# Side-chain changes in a minibinder against a PadR family regulator

The target was a PadR family transcriptional regulator from Eubacteriales, or possibly one domain of it. The site combined a helical surface with neighbouring strands and a loop.

Target sequence: MKLPMRFRILTLIAKKDTLSDVDIFEALKSEYGTEGQYRKSEIIMHLHSLRAAGLLEDCAVSLNEKGDLQESFKLTDFGRSRLNLLPRDWRDKIGVSGGRLTA

Starting sequence of the 92-residue minibinder: NPIYDIFIRNKKTKEIKKVMMKLPELGIRAEGDKLFDKNGNEIDVKKILKKLKVPAKKVKIKGVKKKDDGTLKVKMIVDGVEYTLLFRQINQ

Backbone model:
Amino acid sequence: MKLPMRFRILTLIAKKDTLSDVDIFEALKSEYGTEGQYRKSEIIMHLHSLRAAGLLEDCAVSLNEKGDLQESFKLTDFGRSRLNLLPRDWRDKIGVSGGRLTA
Amino acid sequence: NPIYDIFIRNKKTKEIKKVMMKLPELGIRAEGDKLFDKNGNEIDVKKILKKLKVPAKKVKIKGVKKKDDGTLKVKMIVDGVEYTLLFRQINQ
């Protein structure tokens, strides 16, 4: 089952602990690469929306040699607690058990 | 006015500083030490630099470019030191 991109972003970060906007863009290519919403600007807006909702916090920033900005994000405790709202198949795939979500 | 995350990097030291500010929607035009919004009104770059804790006497903007991720990138010289200033709009 294919998640809305915002929720798929949460699952990526949950599994890897911390990911940058560039990492997320690359990770989504195989699943979303042909969709119109698969654009770096849209992914960045999703990340900031998730941060505004309290699900993510920003944790690092860097610039590459070309001067391209990379912002990294991680789940807040609240964001981790909301993972139990994912469909069951996704909870199983990312290793979310009830014990961790009741924290 | 949109809200921006604003980053500045010192090219020599690699230090990055960040601030959040409400600003009119930025355009891609610059003249000398000035940036302009979409409507052609001047943006006070020294005020932005002050909030970023980069006090500035002389500013020269070397270039402005909108990146494909939507980030506005501004190359500048501040008191003889090269900086990159970056704006990311964080609300619609």

All structures and binding outcomes were computed predictions, not measurements. Each variant was made from the running best and compared with it, and its changes were carried forward only if it ranked higher.

## D69T/R88P

When D69T/R88P was introduced, predicted binding was severely impaired. Binder R88, on strand 5, had formed salt bridges with target D21 and E71, lain against I44, H48 and L69, and hydrogen-bonded to the L69 backbone. Binder D69 had rested on target K40 and I44. The variant could not be placed reliably. Proline lacks arginine's charge and tends to disrupt strands, although neither change was tested alone.

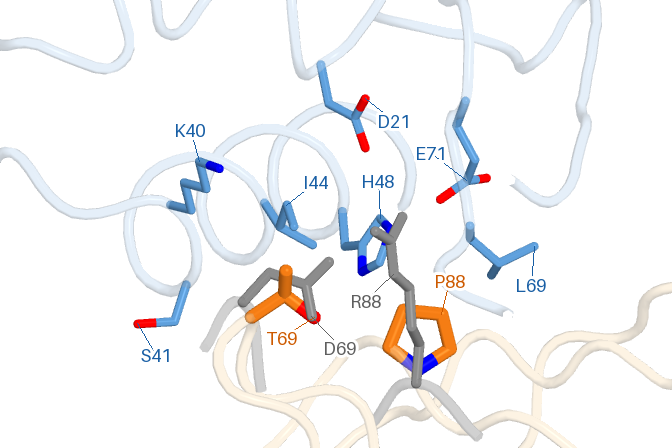
R88P and D69T near target D21, K40, I44 and E71, with old side chains gray, new ones orange and target residues blue. The close-ups each come from a single predicted structure, whose polar contacts are dashed; the text counts only contacts that most of the models share.

## T84E

The T84E change was about neutral for predicted affinity. On binder strand 5, threonine had leaned on target L63, whereas glutamate only grazed G67. The threonine contact therefore appeared dispensable.

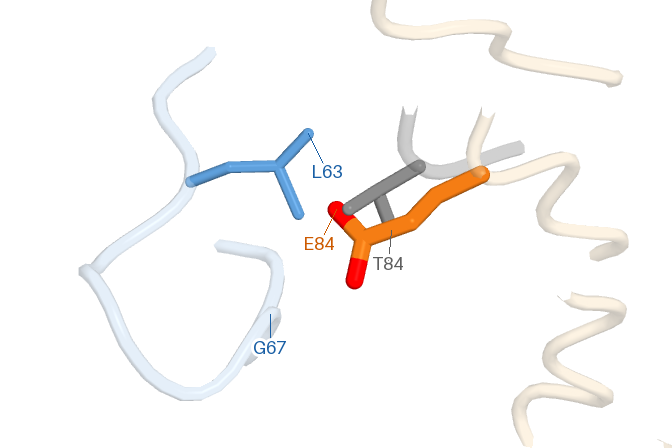
T84E with target L63 and G67.

## Q89S

With Q89S present, the binder's modelled hold stayed much the same. This strand 5 glutamine had only brushed target M45 and H48, and serine still brushed H48. Binder R88 gained close contact with target E71, without evident benefit.

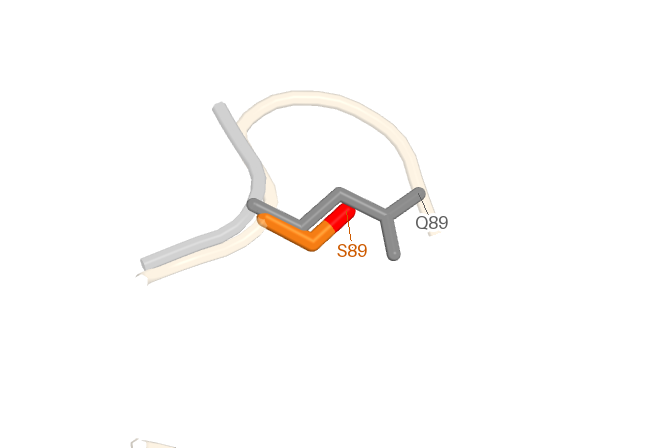
Q89S, with no target residue near enough to be drawn.

## K18I/L86V

Introducing K18I/L86V greatly impaired predicted binding. Binder K18, on strand 2, had paired with target D58 while lying near the like charge of R51, and binder L86, on strand 5, had contacted target L63. No dependable binding mode emerged. Losing the salt bridge, shortening the hydrophobic side chain, or both could have been responsible.

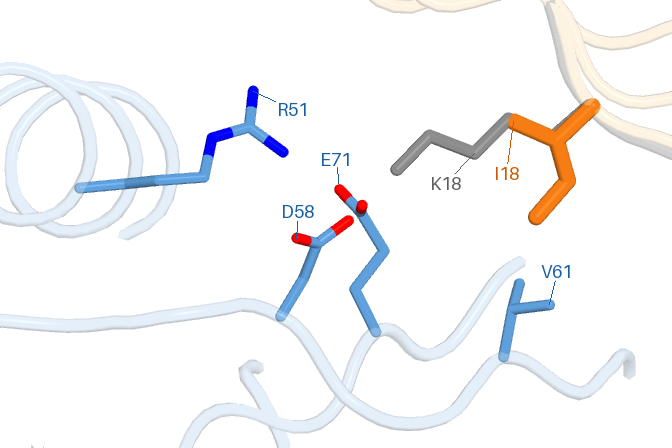
K18I laid onto the earlier design's pose, with target R51, D58, V61 and E71.

## R88F/N91I

The R88F/N91I changes sharply reduced predicted affinity. Phenylalanine could reproduce neither the salt bridges nor the side-chain hydrogen bond of binder R88, while binder loop residue N91 had merely skimmed target M45. Arginine loss was thus the likelier cause, but the changes came together and the resulting complex was uncertain.

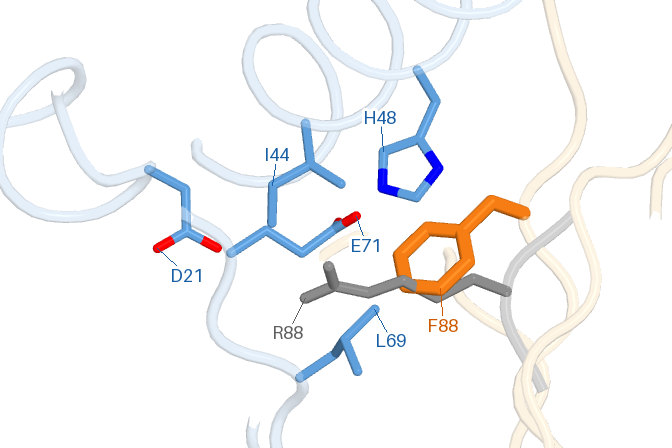
R88F with target D21, I44, H48, L69 and E71.

## R88Y

With R88Y alone, the predicted hold loosened drastically, and the binder had no well-defined placement. This variant isolated position 88. Tyrosine offers bulk and a hydroxyl but no positive charge, which suggested that target D21 and E71 needed a long, cationic partner.

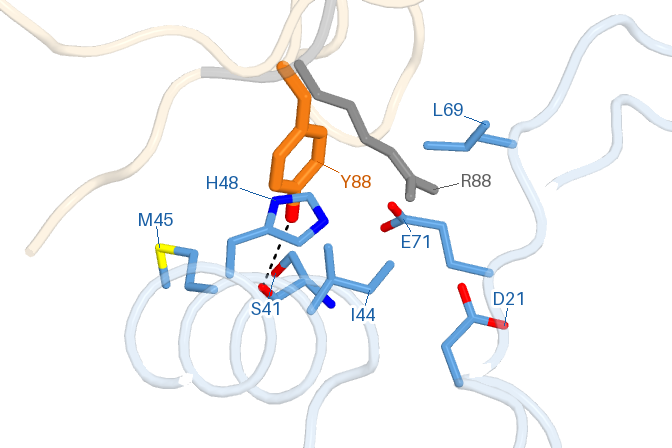
R88Y with target residues including D21, I44, H48 and E71.

## K67Y

When K67Y was introduced, computed binding deteriorated greatly. Binder K67, on strand 3, had formed a salt bridge with target D68. Tyrosine removed the charge and added a rigid ring that may have fitted poorly beside the target loop, but no trustworthy structure was available to distinguish these effects.

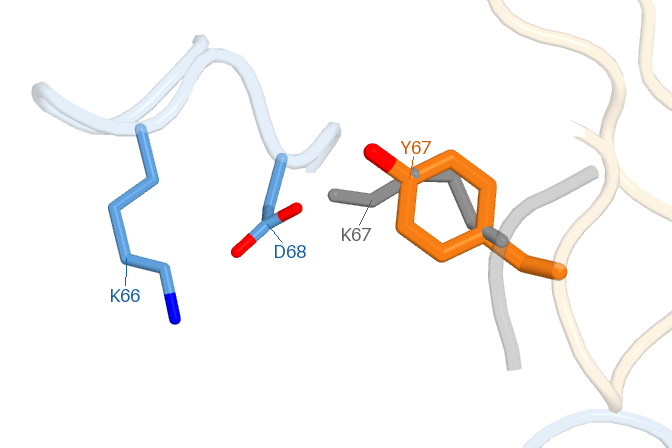
K67Y laid onto the earlier design's pose, with target K66 and D68.

## K67Q/N91S

The K67Q/N91S changes greatly enhanced predicted affinity, and this variant replaced the start as the running best. Binder Q67 gave up the salt bridge, settled against target D68 and L69, and hydrogen-bonded to the L69 backbone. Binder K73 took over the pairing with target D68, and its hydrogen bond moved from the backbone of target K66 to that of G67. Binder T71 also met target L69, while binder R88 lost contact with target H48.

Binder S91, like the asparagine before it, only grazed target M45. The contacts therefore pointed to glutamine, whose flexible amide suits exposed backbone groups, although its contribution was not isolated.

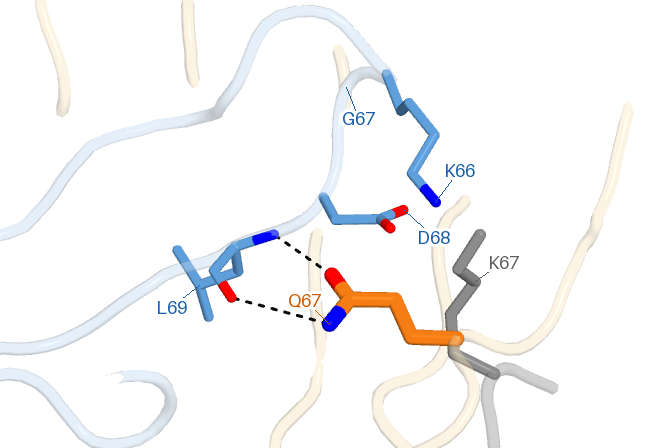
K67Q with target K66, G67, D68 and L69.

## F7Y/R88L

With F7Y/R88L present, the expected hold was far looser, and no reliable complex was obtained. Binder F7, on strand 1, had nestled against target V61, L69 and E71, a partly hydrophobic patch where an added hydroxyl might be unwelcome. Leucine could not maintain the salt bridges of binder R88. That loss fitted the earlier arginine replacements and left the effect of F7Y unresolved.

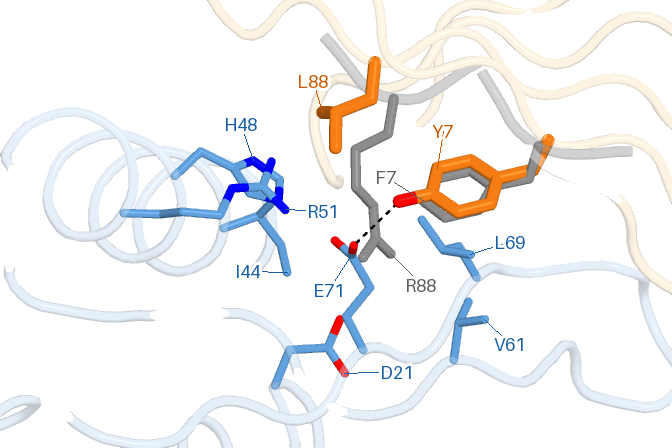
R88L and F7Y with target residues including D21, V61, L69 and E71.

## I16N/D68L

Introducing I16N/D68L severely impaired predicted binding. Binder I16, on strand 2, had lain against target V61 and S62, and the binder's own D68, in a loop, had formed a salt bridge with target K40. One change made a hydrophobic contact polar and the other removed a charge. Either could have mattered, and the variant's placement was too uncertain to say more.

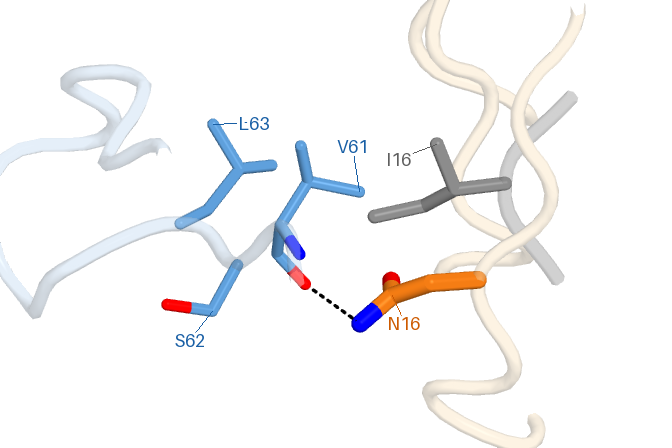
I16N with target V61, S62 and L63.

## R9Y

The R9Y change left predicted affinity essentially unaltered. On binder strand 1, both side chains rested on target L63, suggesting that this contact used the hydrocarbon portion of arginine and did not need its charge.

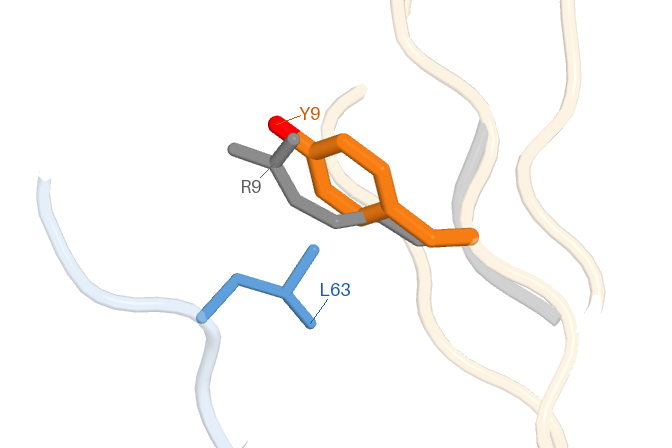
R9Y with target L63.

## L86F

With L86F present, the modelled hold tightened, and the change joined K67Q/N91S in the running best. Leucine had contacted target L63, whereas phenylalanine reached both L63 and L69. The larger ring probably covered this hydrophobic strand surface more fully. The gain came even though binder T71 and R88 lost nonpolar contact with target L69, and binder K73 lost its hydrogen bond to target G67.

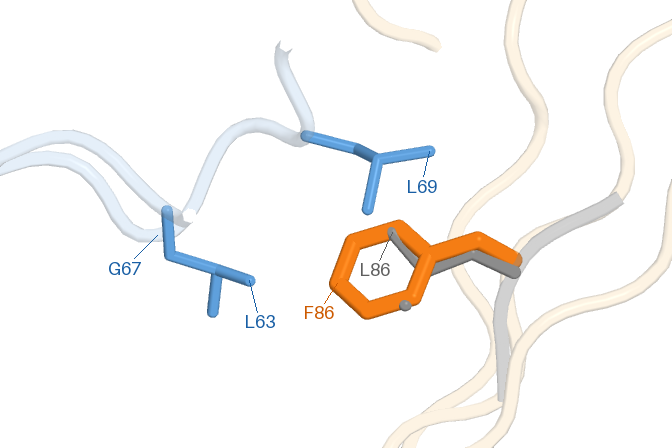
L86F with target L63, G67 and L69.

## L72Y

When L72Y was introduced, predicted binding hardly changed. Neither side chain at this position on binder strand 4 made a persistent contact with the target, which plausibly explained the tolerance.

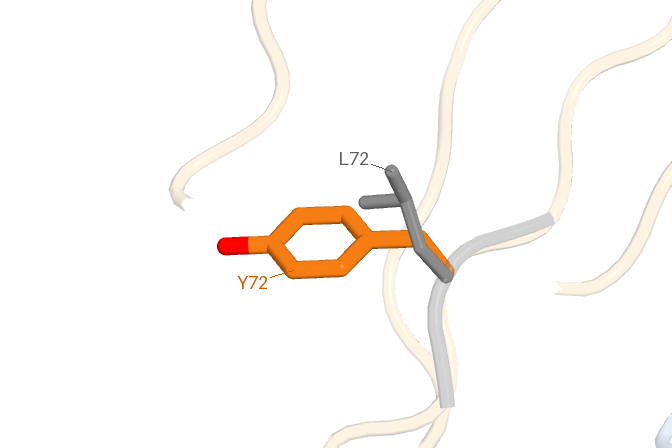
L72Y, with no target residue near enough to be drawn.

## Q67K/I90Y

The Q67K/I90Y changes reduced predicted affinity. Binder K67 recovered its salt bridge with target D68 but lacked glutamine's hydrogen bond to the L69 backbone. Binder loop residue I90 had leaned on target H48, whereas Y90 lay against target R51 and A52 and hydrogen-bonded to H48 through its own backbone.

Binder K73, R88 and Q89 gained contacts, while binder K18 lost a salt bridge with target E71. The decline was consistent with a preference for glutamine at 67, although I90Y could also have contributed.

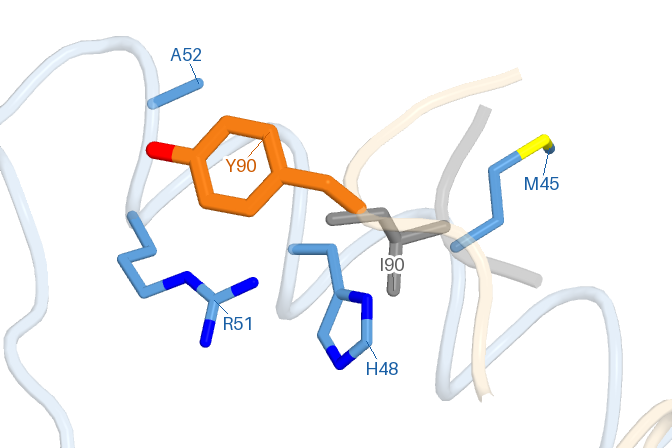
I90Y with target M45, H48, R51 and A52.

## D5N

With D5N present, the predicted hold tightened, and the change was carried into the running best. Binder D5, on strand 1, had formed a salt bridge with target R51 but sat close to the negative charge of E71. Asparagine gave up the bridge and hydrogen-bonded to E71 instead. Binder K18 also lost both its proximity to target R51 and its salt bridge with E71. Replacing repulsion with a hydrogen bond, at nearly constant side-chain size, apparently outweighed the lost charge pairs.

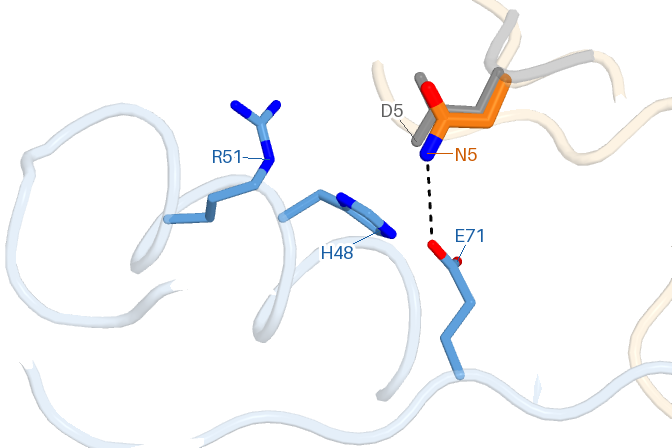
D5N with target H48, R51 and E71.

## D69V/F86Y

Introducing D69V/F86Y impaired computed binding. Binder D69 had contacted target K40 and I44 while lying near the like charge of D21. Valine removed that repulsion but touched target S41 instead. Binder Y86 kept target L69 and hydrogen-bonded to the G67 backbone, but lost L63. Poorer hydrophobic coverage may have caused the decline, which could not be assigned to either change.

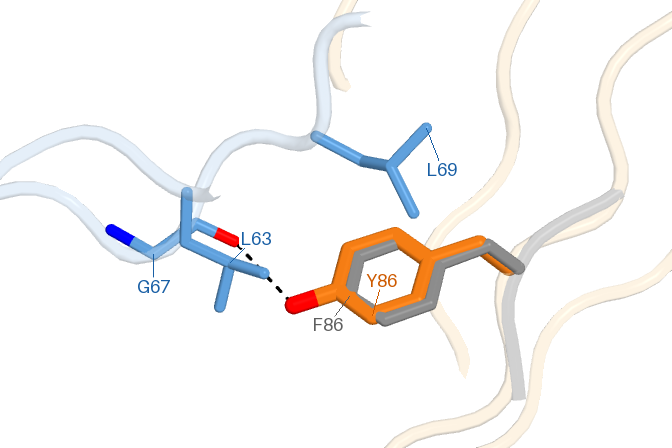
F86Y with target L63, G67 and L69.

## R9F/M20P

The R9F/M20P changes were roughly neutral for predicted affinity. Binder F9 preserved the contact with target L63. Binder M20, on strand 2, had only skimmed target R51, and proline made no lasting contact. Proline often destabilizes strands, but no net penalty appeared here.

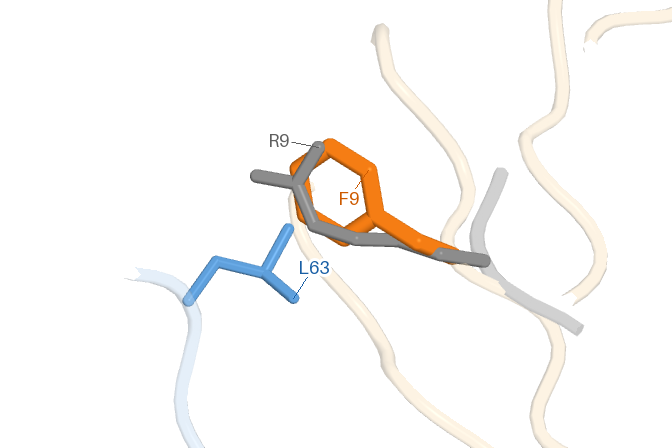
R9F with target L63.

## R9E

With R9E present, the expected hold remained about the same. Glutamate still lay against target L63, while binder K73 gained a hydrogen bond to the target K66 backbone and binder R88 regained nonpolar contact with target L69. Tolerance of a reversed charge supported the inference that charge mattered little at binder position 9.

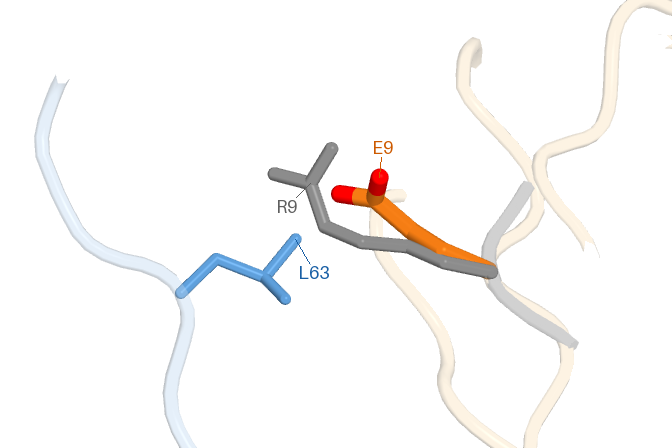
R9E with target L63.

## D5N/K67Q/L86F/N91S

The best design overall carried D5N/K67Q/L86F/N91S. Its predicted binding was far better than that of the start, and its interface was modelled with confidence.

Final sequence: NPIYNIFIRNKKTKEIKKVMMKLPELGIRAEGDKLFDKNGNEIDVKKILKKLKVPAKKVKIKGVKKQDDGTLKVKMIVDGVEYTLFFRQISQ

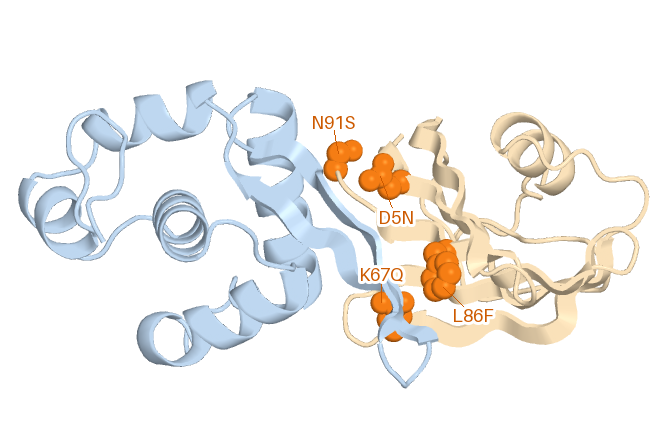
The whole final complex, with the target pale blue, the binder pale orange and the side chains changed by D5N/K67Q/L86F/N91S as orange spheres.

## What the predictions favored

The predictions favored arginine at binder position 88, bridging target D21 and E71 and hydrogen-bonding to the L69 backbone. Every variant lacking it fared far worse, although only R88Y tested the loss alone. They also favored phenylalanine at binder position 86, spanning target L63 and L69, and neutral amides at two polar sites: asparagine at 5, facing target E71, and probably glutamine at 67, facing the target L69 backbone.

The best design also retained hydrophobic contacts from binder F7 to target V61 and L69 and from binder I90 to target H48. Binder K18, D68 and K73 supplied complementary charges to target D58, K40 and D68, respectively, and binder D69 rested on target K40 and I44. None of these binder positions was changed alone, so their individual importance remained uncertain. Binder positions 9, 20, 72, 84 and 89 tolerated the changes tried.

The predictions argued against replacing binder R88, placing tyrosine at 67, or keeping an acidic side chain at 5. More tentatively, they disfavored making binder I16 polar, removing the charges at binder positions 18 and 68, and shrinking or adding a hydroxyl to the side chain at 86.